Substitutions in a nanobody against a Fusarium transferase

The target is a transferase-family protein, or possibly one domain of it, from the Fusarium fujikuroi species complex: MNEFNFKDLFIKHPEKPNLWLYMGRSNDIICLEDAQKLSPIETENMICAHPSVKGCVMIGNGQKFACLMVELKDDVPRDLGTIEGLRKGLGDIIDQADQNQLRRGYLRRDYIIIADPKRPLPRTEKGTISRRAALKRCEEEFVAFYRLKGEATVGVGQRTAERA

The starting nanobody, numbered sequentially along its chain, is: QVQLQESGGGLVQAGGSLRLSCAASGRTISTYTVGWFRQAPGKEREFVATVRRSDGDTVYADFVKGRFTLSRDNAKNMVYLQMNSLKPEDTAVYYCGASELYSYIMFPSDIAYWGQGTQVTVSS

Folding the sequences together gives this model.
């Protein structure tokens, strides 16, 4: 690899002149089908604060709505009652995160995938989840999820930089 | 696209047993997480059991309480639900459902492909 393409992205504050909002690094920004840009970091942090969660990743490039894949801790039971309660509680957190957005409606409470414990989300050496690697490894499942929601998509695997 | 056909339903006395079968065609059953759901008259379709595509691990609804056993036969492209110690409240149409997701499938909204269903009636 001969080149680094990481950039810090800023947007002008809508109400305060000469103030810029930090949106994060360009390779972390989700660009939805209507060109709306989301920073996933705050929402991911809110989800990861849940006591049953050991990791999560938000994706959604080219989609109408973002999707969160959530990795549960190993000791969390997988019975119906437990999973039903977790989906409700995580959905409540997603609703809160959506209300924190500059523009609401792109984070949907039912756009959650509980990760298969046999397919752990990939992590960097520092232990953080790699969004790029997660998109690559879980591409089939993300495509299936959006198809299940009735959303036509070019496919998560057709995005360029975030898949490399 | 997978096509699913259930069979093995019928009328049985309380305490009896039935074995439901789900035959898959068009695609190999092992490429799906497959589950059984049931729907009694006037009620929502509810989860019974799933077998996960990644490793064949199974999850059962609490009301099963060890009475039902789900198994998968990849060679015959079949999923089975052995139902023992049947109760009148088990009376329902039983549906086979398939999903391309790898997680446990416990909700009807997770199912991409449904069979037509098979009636199970348990008399008291």
């Amino acid at each position: 690899m001969n080149e680094f393409n990481f950039k810090d992205l800023f947007i002008k504050h809508p109400e305060k002149p000469n103030l810029w909002l930090y949106m994060g690094r360009s390779n972390d920004i989700i660009c939805l089908e209507d060109a709306q840009k989301l920073s996933p970091i705050e929402t991911e942090n809110m989800i990861c604060a849940h006591p049953s969660v050991k990791g999560c990743v938000m994706i959604g490039n080219g989609q109408k709505f973002a999707c969160l894949m959530v990795e549960l801790k190993d000791d969390v039971p997988r019975d119906l009652g437990t999973i039903e309660g977790l989906r409700k509680g995580l959905g409540d957190i997603i609703d809160q995160a959506d209300q924190n957005q500059l523009r609401r409606g792109y984070l949907r409470r039912d756009y959650i995938i509980i990760a298969d414990p046999k397919r752990p989300l990939p992590r960097t050496e520092k232990g953080t989840i790699s969004r790029r690697a997660a998109l690559k490894r879980c591409e089939e499942e993300f495509v299936a999820f959006y198809r299940l929601k009735g959303e036509a998509t070019v496919g998560v695997g057709q995005r360029t930089a975030e898949r490399a | 696209q997978v096509q699913l056909q259930e069979s093995g339903g019928g009328l049985v006395q309380a305490g009896g047993s039935l074995r439901l079968s789900c035959a898959a065609s068009g695609r190999t059953i092992s490429t799906y997480t497959v589950g059984w759901f049931r729907q009694a008259p006037g009620k929502e379709r509810e989860f019974v059991a799933t077998v996960r595509r990644s490793d064949g691990d199974t999850v059962y609804a609490d009301f099963v309480k060890g009475r039902f056993t789900l198994s998968r036969d990849n060679a015959k492209n079949m999923v089975y639900l052995q139902m023992n110690s049947l109760k009148p409240e088990d009376t329902a149409v039983y549906y086979c459902g398939a999903s391309e997701l790898y997680s446990y499938i416990m909700f009807p909204s997770d199912i991409a492909y449904w069979g037509q269903g098979t009636q199970v009636t348990v008399s008291s």

All structures and binding effects here are computed, and only experiments could confirm them.

1. The CDR3 substitution D110Y is predicted to diminish binding. The nanobody's Asp110 forms a salt bridge with target Arg87, whereas tyrosine hydrogen-bonds to the target's Ile112 backbone and rests against its Phe145. The nanobody's Tyr102 also loses a hydrogen bond to target Glu140, and the new contacts apparently fall short of repaying these losses.

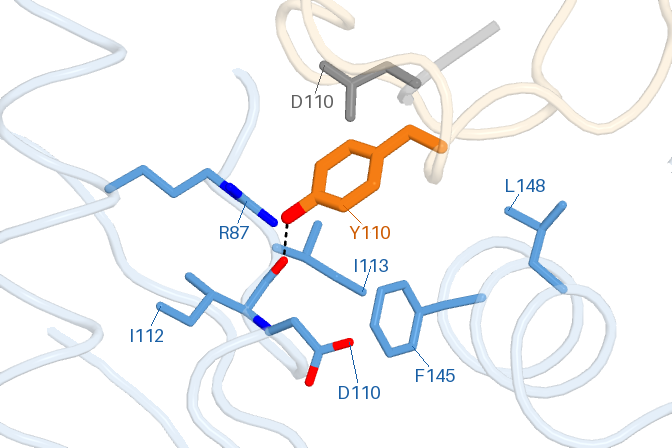
D110Y is shown near target Arg87, Ile112 and Phe145, with the old side chain gray, the new one orange and target residues blue. Dashes in these pictures mark polar contacts in a single prediction; the text counts only contacts that most of the models share.

2. The CDR3 mutant E100P/Y102F/M106L comes out behind in the prediction. Proline keeps the contact with target Ala144 but cannot form Glu100's salt bridge to target Arg147. Phenylalanine, lacking a hydroxyl, loses the hydrogen bond to target Glu140, and the backbone bond to Glu141 goes too. Leucine retains target Leu80 and Ile83 but not Asp79. The pose also shifts, so no single substitution can be blamed.

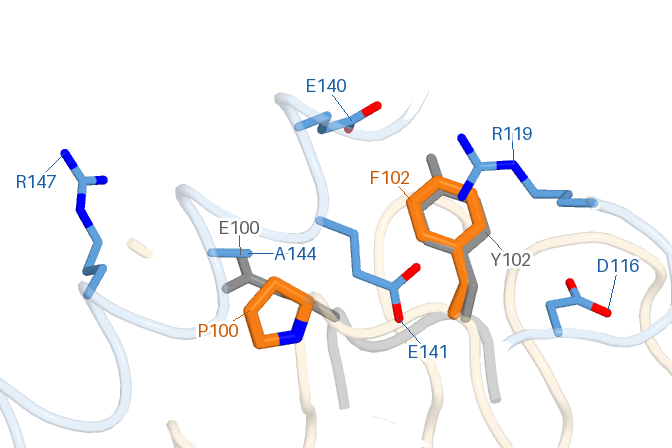
Y102F and E100P are shown with target Glu140, Glu141, Ala144 and Arg147.

3. Y102W and A112Q, both in CDR3, are predicted to boost binding. Tryptophan gives up tyrosine's hydrogen bond to target Glu140 but preserves the contacts with Asp116, Arg119 and Glu141. Glutamine lies against target Leu148, which alanine only grazes. Both larger side chains may bury more surface, though their contributions cannot be separated. This mutant becomes the parent.

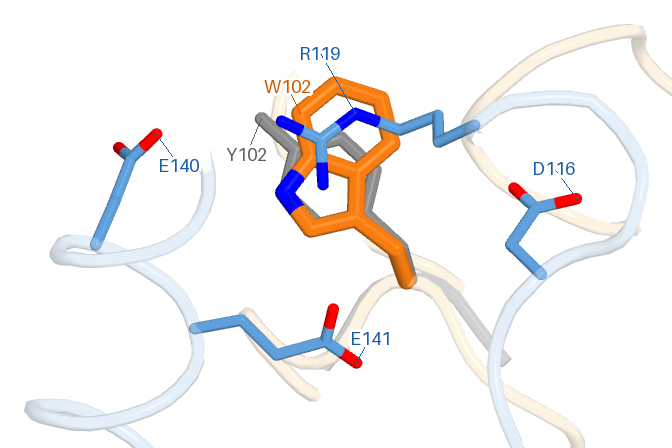
Y102W is shown among target Asp116, Arg119, Glu140 and Glu141.

4. With D110Y on this parent, predicted binding is much weaker. Tyrosine replaces the salt bridge with a hydrogen bond and close contact to target Arg87, and also bonds to the target's Ile112 backbone. Elsewhere, the nanobody's Arg52, Trp102 and Met106 lose contact with target Pro117, Asp116 and Asp79, respectively. Accommodating the ring may disturb the wider interface.

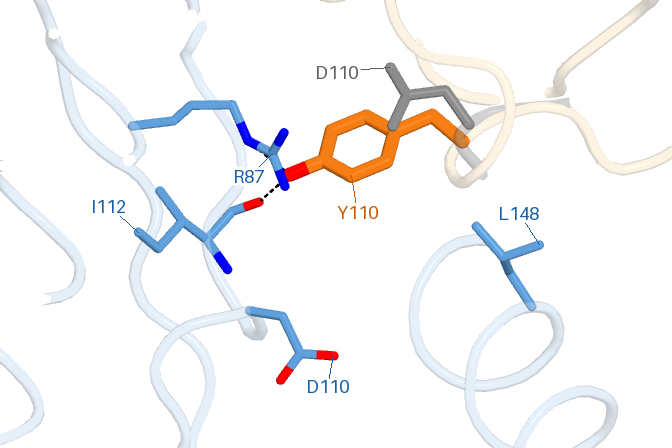
D110Y is shown beside target Arg87, Ile112 and Leu148.

5. Combining R53Y in CDR2 with S99R in CDR3 ranks far lower, and the mutant cannot be placed reliably on the target. In the parent, Arg53 pairs with target Glu140, while Ser99 has no consistent target contact. Removing that charge pair or crowding the base of CDR3 with arginine could each be responsible.

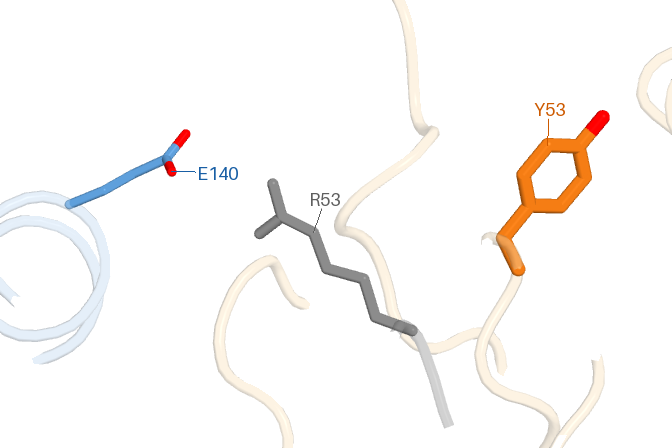
R53Y is overlaid on the parent's pose near target Glu140.

6. With S103G in CDR3, the modelled interaction gets stronger. Serine only brushes target Ile114, Asp116 and Glu141, whereas glycine makes a backbone hydrogen bond to Asp116. Having no side chain probably lets the loop approach more closely. Although the nanobody's Arg52 loses contact with target Pro117 and its Leu101 with target Glu141, this mutant is the new parent.

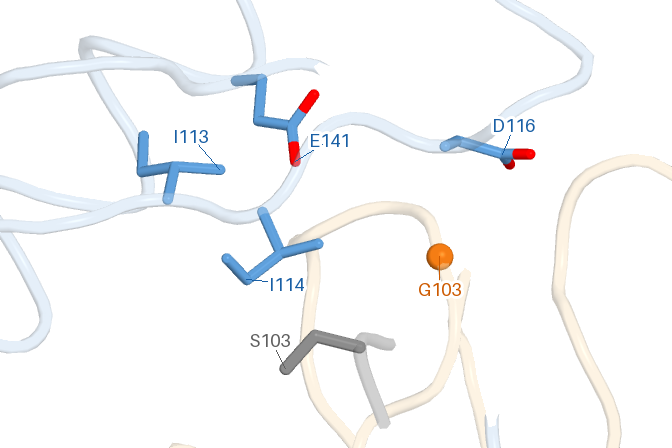
S103G is shown with target Ile114, Asp116 and Glu141.

7. The CDR3 pair W102Y/M106H is predicted to diminish binding sharply. Tyrosine keeps tryptophan's partners, and histidine still meets target Leu80 and Ile83 while losing Asp79. The nanobody's Tyr104 gains contacts with target Ile83, Arg87 and Ile114, but Gly103 loses its bond to target Asp116. That loss, or a polar imidazole against hydrophobic side chains, may explain the decline.

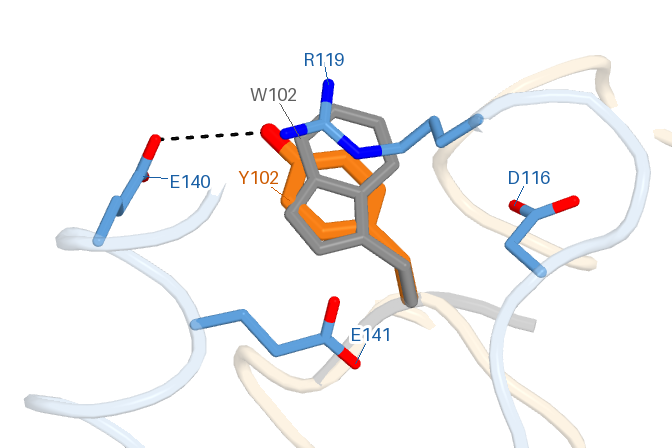
W102Y is shown with target Asp116, Arg119, Glu140 and Glu141.

8. V59G in CDR2 ranks lower than the parent. Valine just reaches target Arg78, and glycine makes no lasting contact. So small a change at the interface hardly explains the result; glycine may instead loosen the nanobody's own structure.

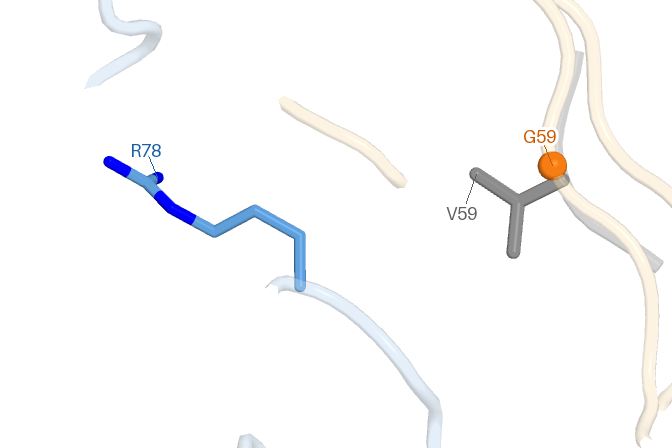
V59G is shown near target Arg78.

9. The CDR3 mutant L101S/G103D/Y104H falls far behind in the prediction and has no dependable binding pose. In the parent, Leu101 covers target Ala144 and Phe145, Gly103 bonds to target Asp116, and Tyr104 leans on target Arg78. Serine removes hydrophobic surface, aspartate would bring negative charge near Asp116, and histidine offers a smaller ring. Any of these could contribute.

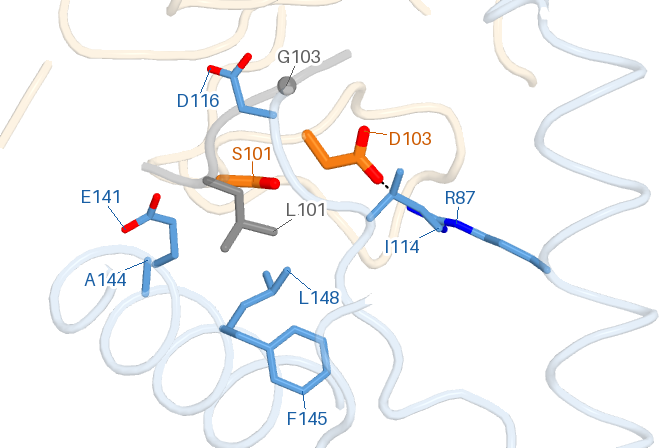
G103D and L101S are shown with target Asp116, Glu141, Ala144 and Phe145.

10. With R52W in CDR2 and G103T and I111V in CDR3, the modelled interaction gets much weaker. Target Asp116 loses its salt bridge to Arg52, its hydrogen bond to Gly103 and its contact with Trp102. The new tryptophan and threonine instead meet target Pro117 and Ile114, respectively, while valine, like isoleucine, only skims target Leu148. Leaving the Asp116 carboxylate without these partners is a plausible cost.

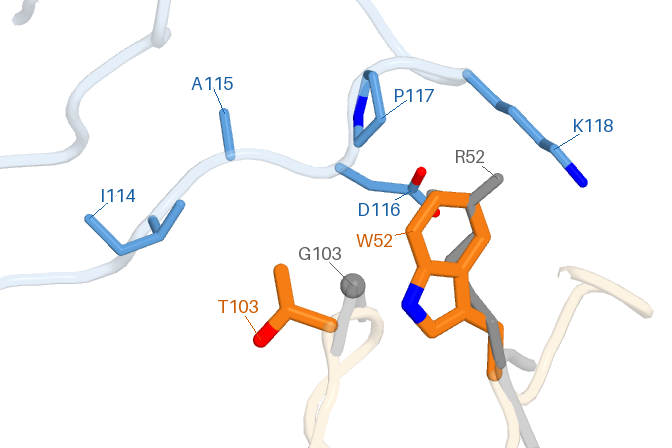
R52W and G103T are shown with target Ile114, Asp116 and Pro117.

11. S54D in CDR2, together with G103N and D110S in CDR3, ranks much lower. Ser54 hydrogen-bonds to target Asp116 and touches Lys118; aspartate does neither, perhaps because Asp116 repels it. Asparagine contacts Asp116 without glycine's backbone bond, and serine at 110 forfeits the salt bridge to target Arg87. New contacts, including a salt bridge from the nanobody's Asp57 to target Lys118, do not compensate.

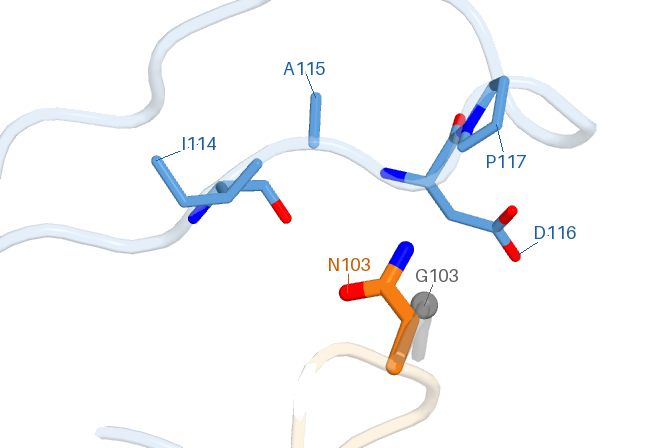
G103N is shown with target Ile114, Ala115, Asp116 and Pro117.

12. For D55E in CDR2 with L101T and D110F in CDR3, predicted binding is far weaker, and the pose is uncertain. In the parent, these positions meet target Lys118, the Ala144/Phe145 patch and Arg87, respectively. Glutamate retains the charge, but threonine offers less hydrophobic surface and phenylalanine cannot form a salt bridge, making those two the likelier causes.

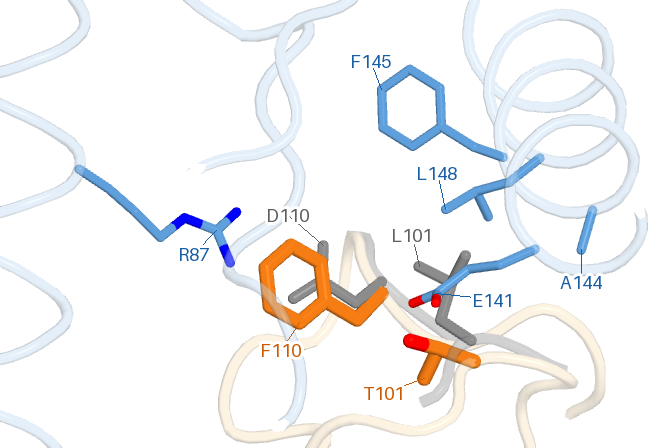
D110F and L101T are overlaid on the parent's pose near target Arg87, Ala144 and Phe145.

13. D110Y, now on the Gly103 parent, leaves predicted binding essentially unchanged. In place of the salt bridge, tyrosine hydrogen-bonds to target Arg87 and the Ile112 backbone and lies against Arg87 and Phe145. The nanobody's Leu101 also regains target Glu141. Glycine may help the loop accommodate the ring, which would explain the contrast with mutants 1 and 4. The parent is retained.

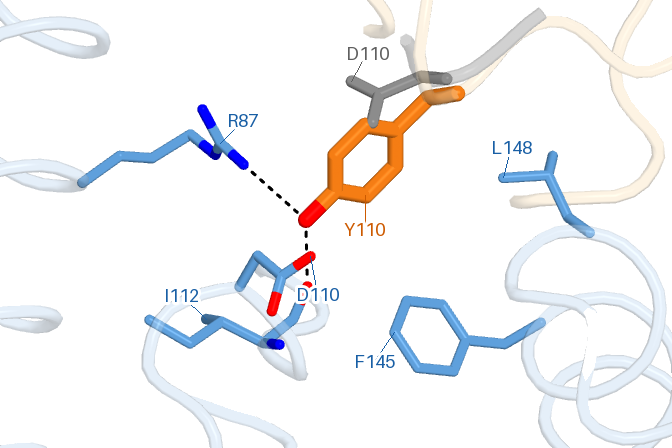
D110Y is shown with target Arg87, Ile112 and Phe145.

14. R52H in CDR2 with L101I and Y113F in CDR3 comes out far behind in the prediction. Histidine touches target Asp116 without arginine's salt bridge, and Trp102 and Gly103 lose their contacts with that aspartate, although Gly103 now bonds to target Glu141. Isoleucine keeps target Phe145 but trades Ala144 for Glu141. Neither residue at nanobody position 113 engages the target steadily. As in mutant 10, the losses around Asp116 are a likely cause.

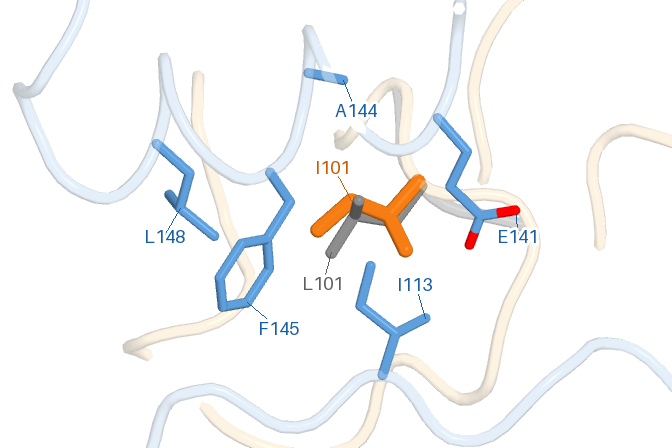
L101I is shown with target Glu141, Ala144 and Phe145.

15. The CDR3 mutant E100L/Y104F/D110Y is predicted to boost binding. Leucine lies against target Glu140 and Ala144, giving up the salt bridge to Arg147, and phenylalanine loses Tyr104's contact with target Arg78. Tyr110 exchanges the Arg87 salt bridge for the target's Ile112 backbone and Phe145. The pose shifts: Leu101 moves from target Ala144 to Ile113 and Glu141, Gln112 reaches Ala144, and Gly103 loses its bond to Asp116. Better nonpolar packing may outweigh the lost polar contacts, but no substitution can take sole credit. This mutant is kept.

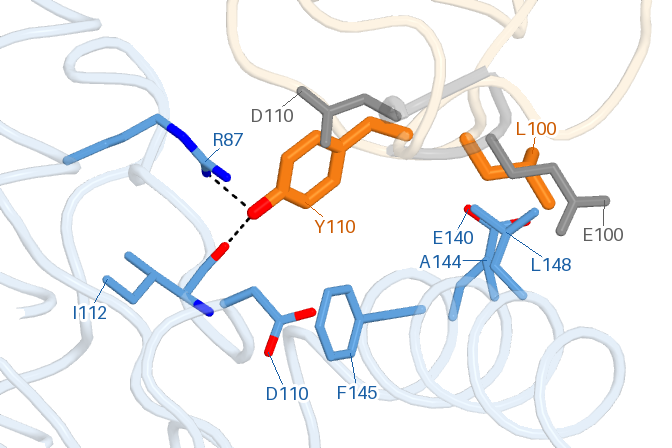
D110Y and E100L are shown with target Arg87, Ile112, Glu140, Ala144 and Phe145.

Mutant 15 is the best design overall, ranking far above the starting nanobody with a confidently predicted interface. It carries E100L, Y102W, S103G, Y104F, D110Y and A112Q.

Its sequence is: QVQLQESGGGLVQAGGSLRLSCAASGRTISTYTVGWFRQAPGKEREFVATVRRSDGDTVYADFVKGRFTLSRDNAKNMVYLQMNSLKPEDTAVYYCGASLLWGFIMFPSYIQYWGQGTQVTVSS

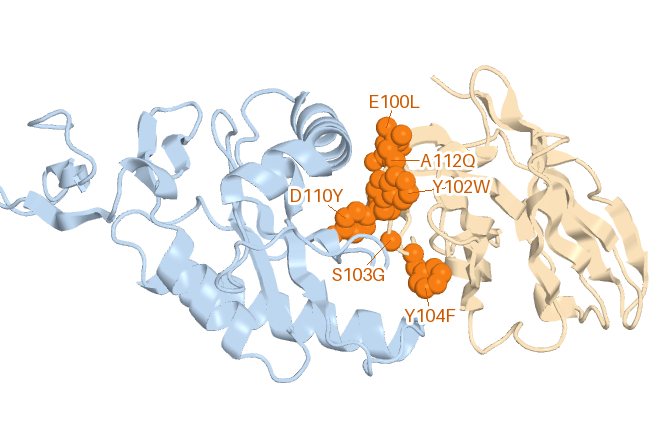
The final complex is shown with the target pale blue, the nanobody pale orange and the substituted side chains as orange spheres.

Against this target, the predictions favor a CDR3 rich in large nonpolar side chains. Met106 and Phe107, with framework Phe47, cover the target helix from Leu80 to Arg87. Leu100, Leu101 and the long, polar Gln112 cover the target helix from Glu140 to Leu148. Tyrosine at nanobody position 110 reaches the target's Ile112 backbone and Phe145, but comes out ahead only alongside other substitutions. Around target Asp116 and Lys118, the predictions favor tryptophan at 102, glycine at 103, a small hydrogen-bonding serine at 54, and retention of Arg52 and Asp55.

The changes to avoid are larger side chains at 103, added negative charge near target Asp116, small polar residues at 101, histidine at 106 and replacement of Arg52 or Arg53, though each of these fares poorly only as part of a combined mutant. Glycine at 59 is disfavored on its own.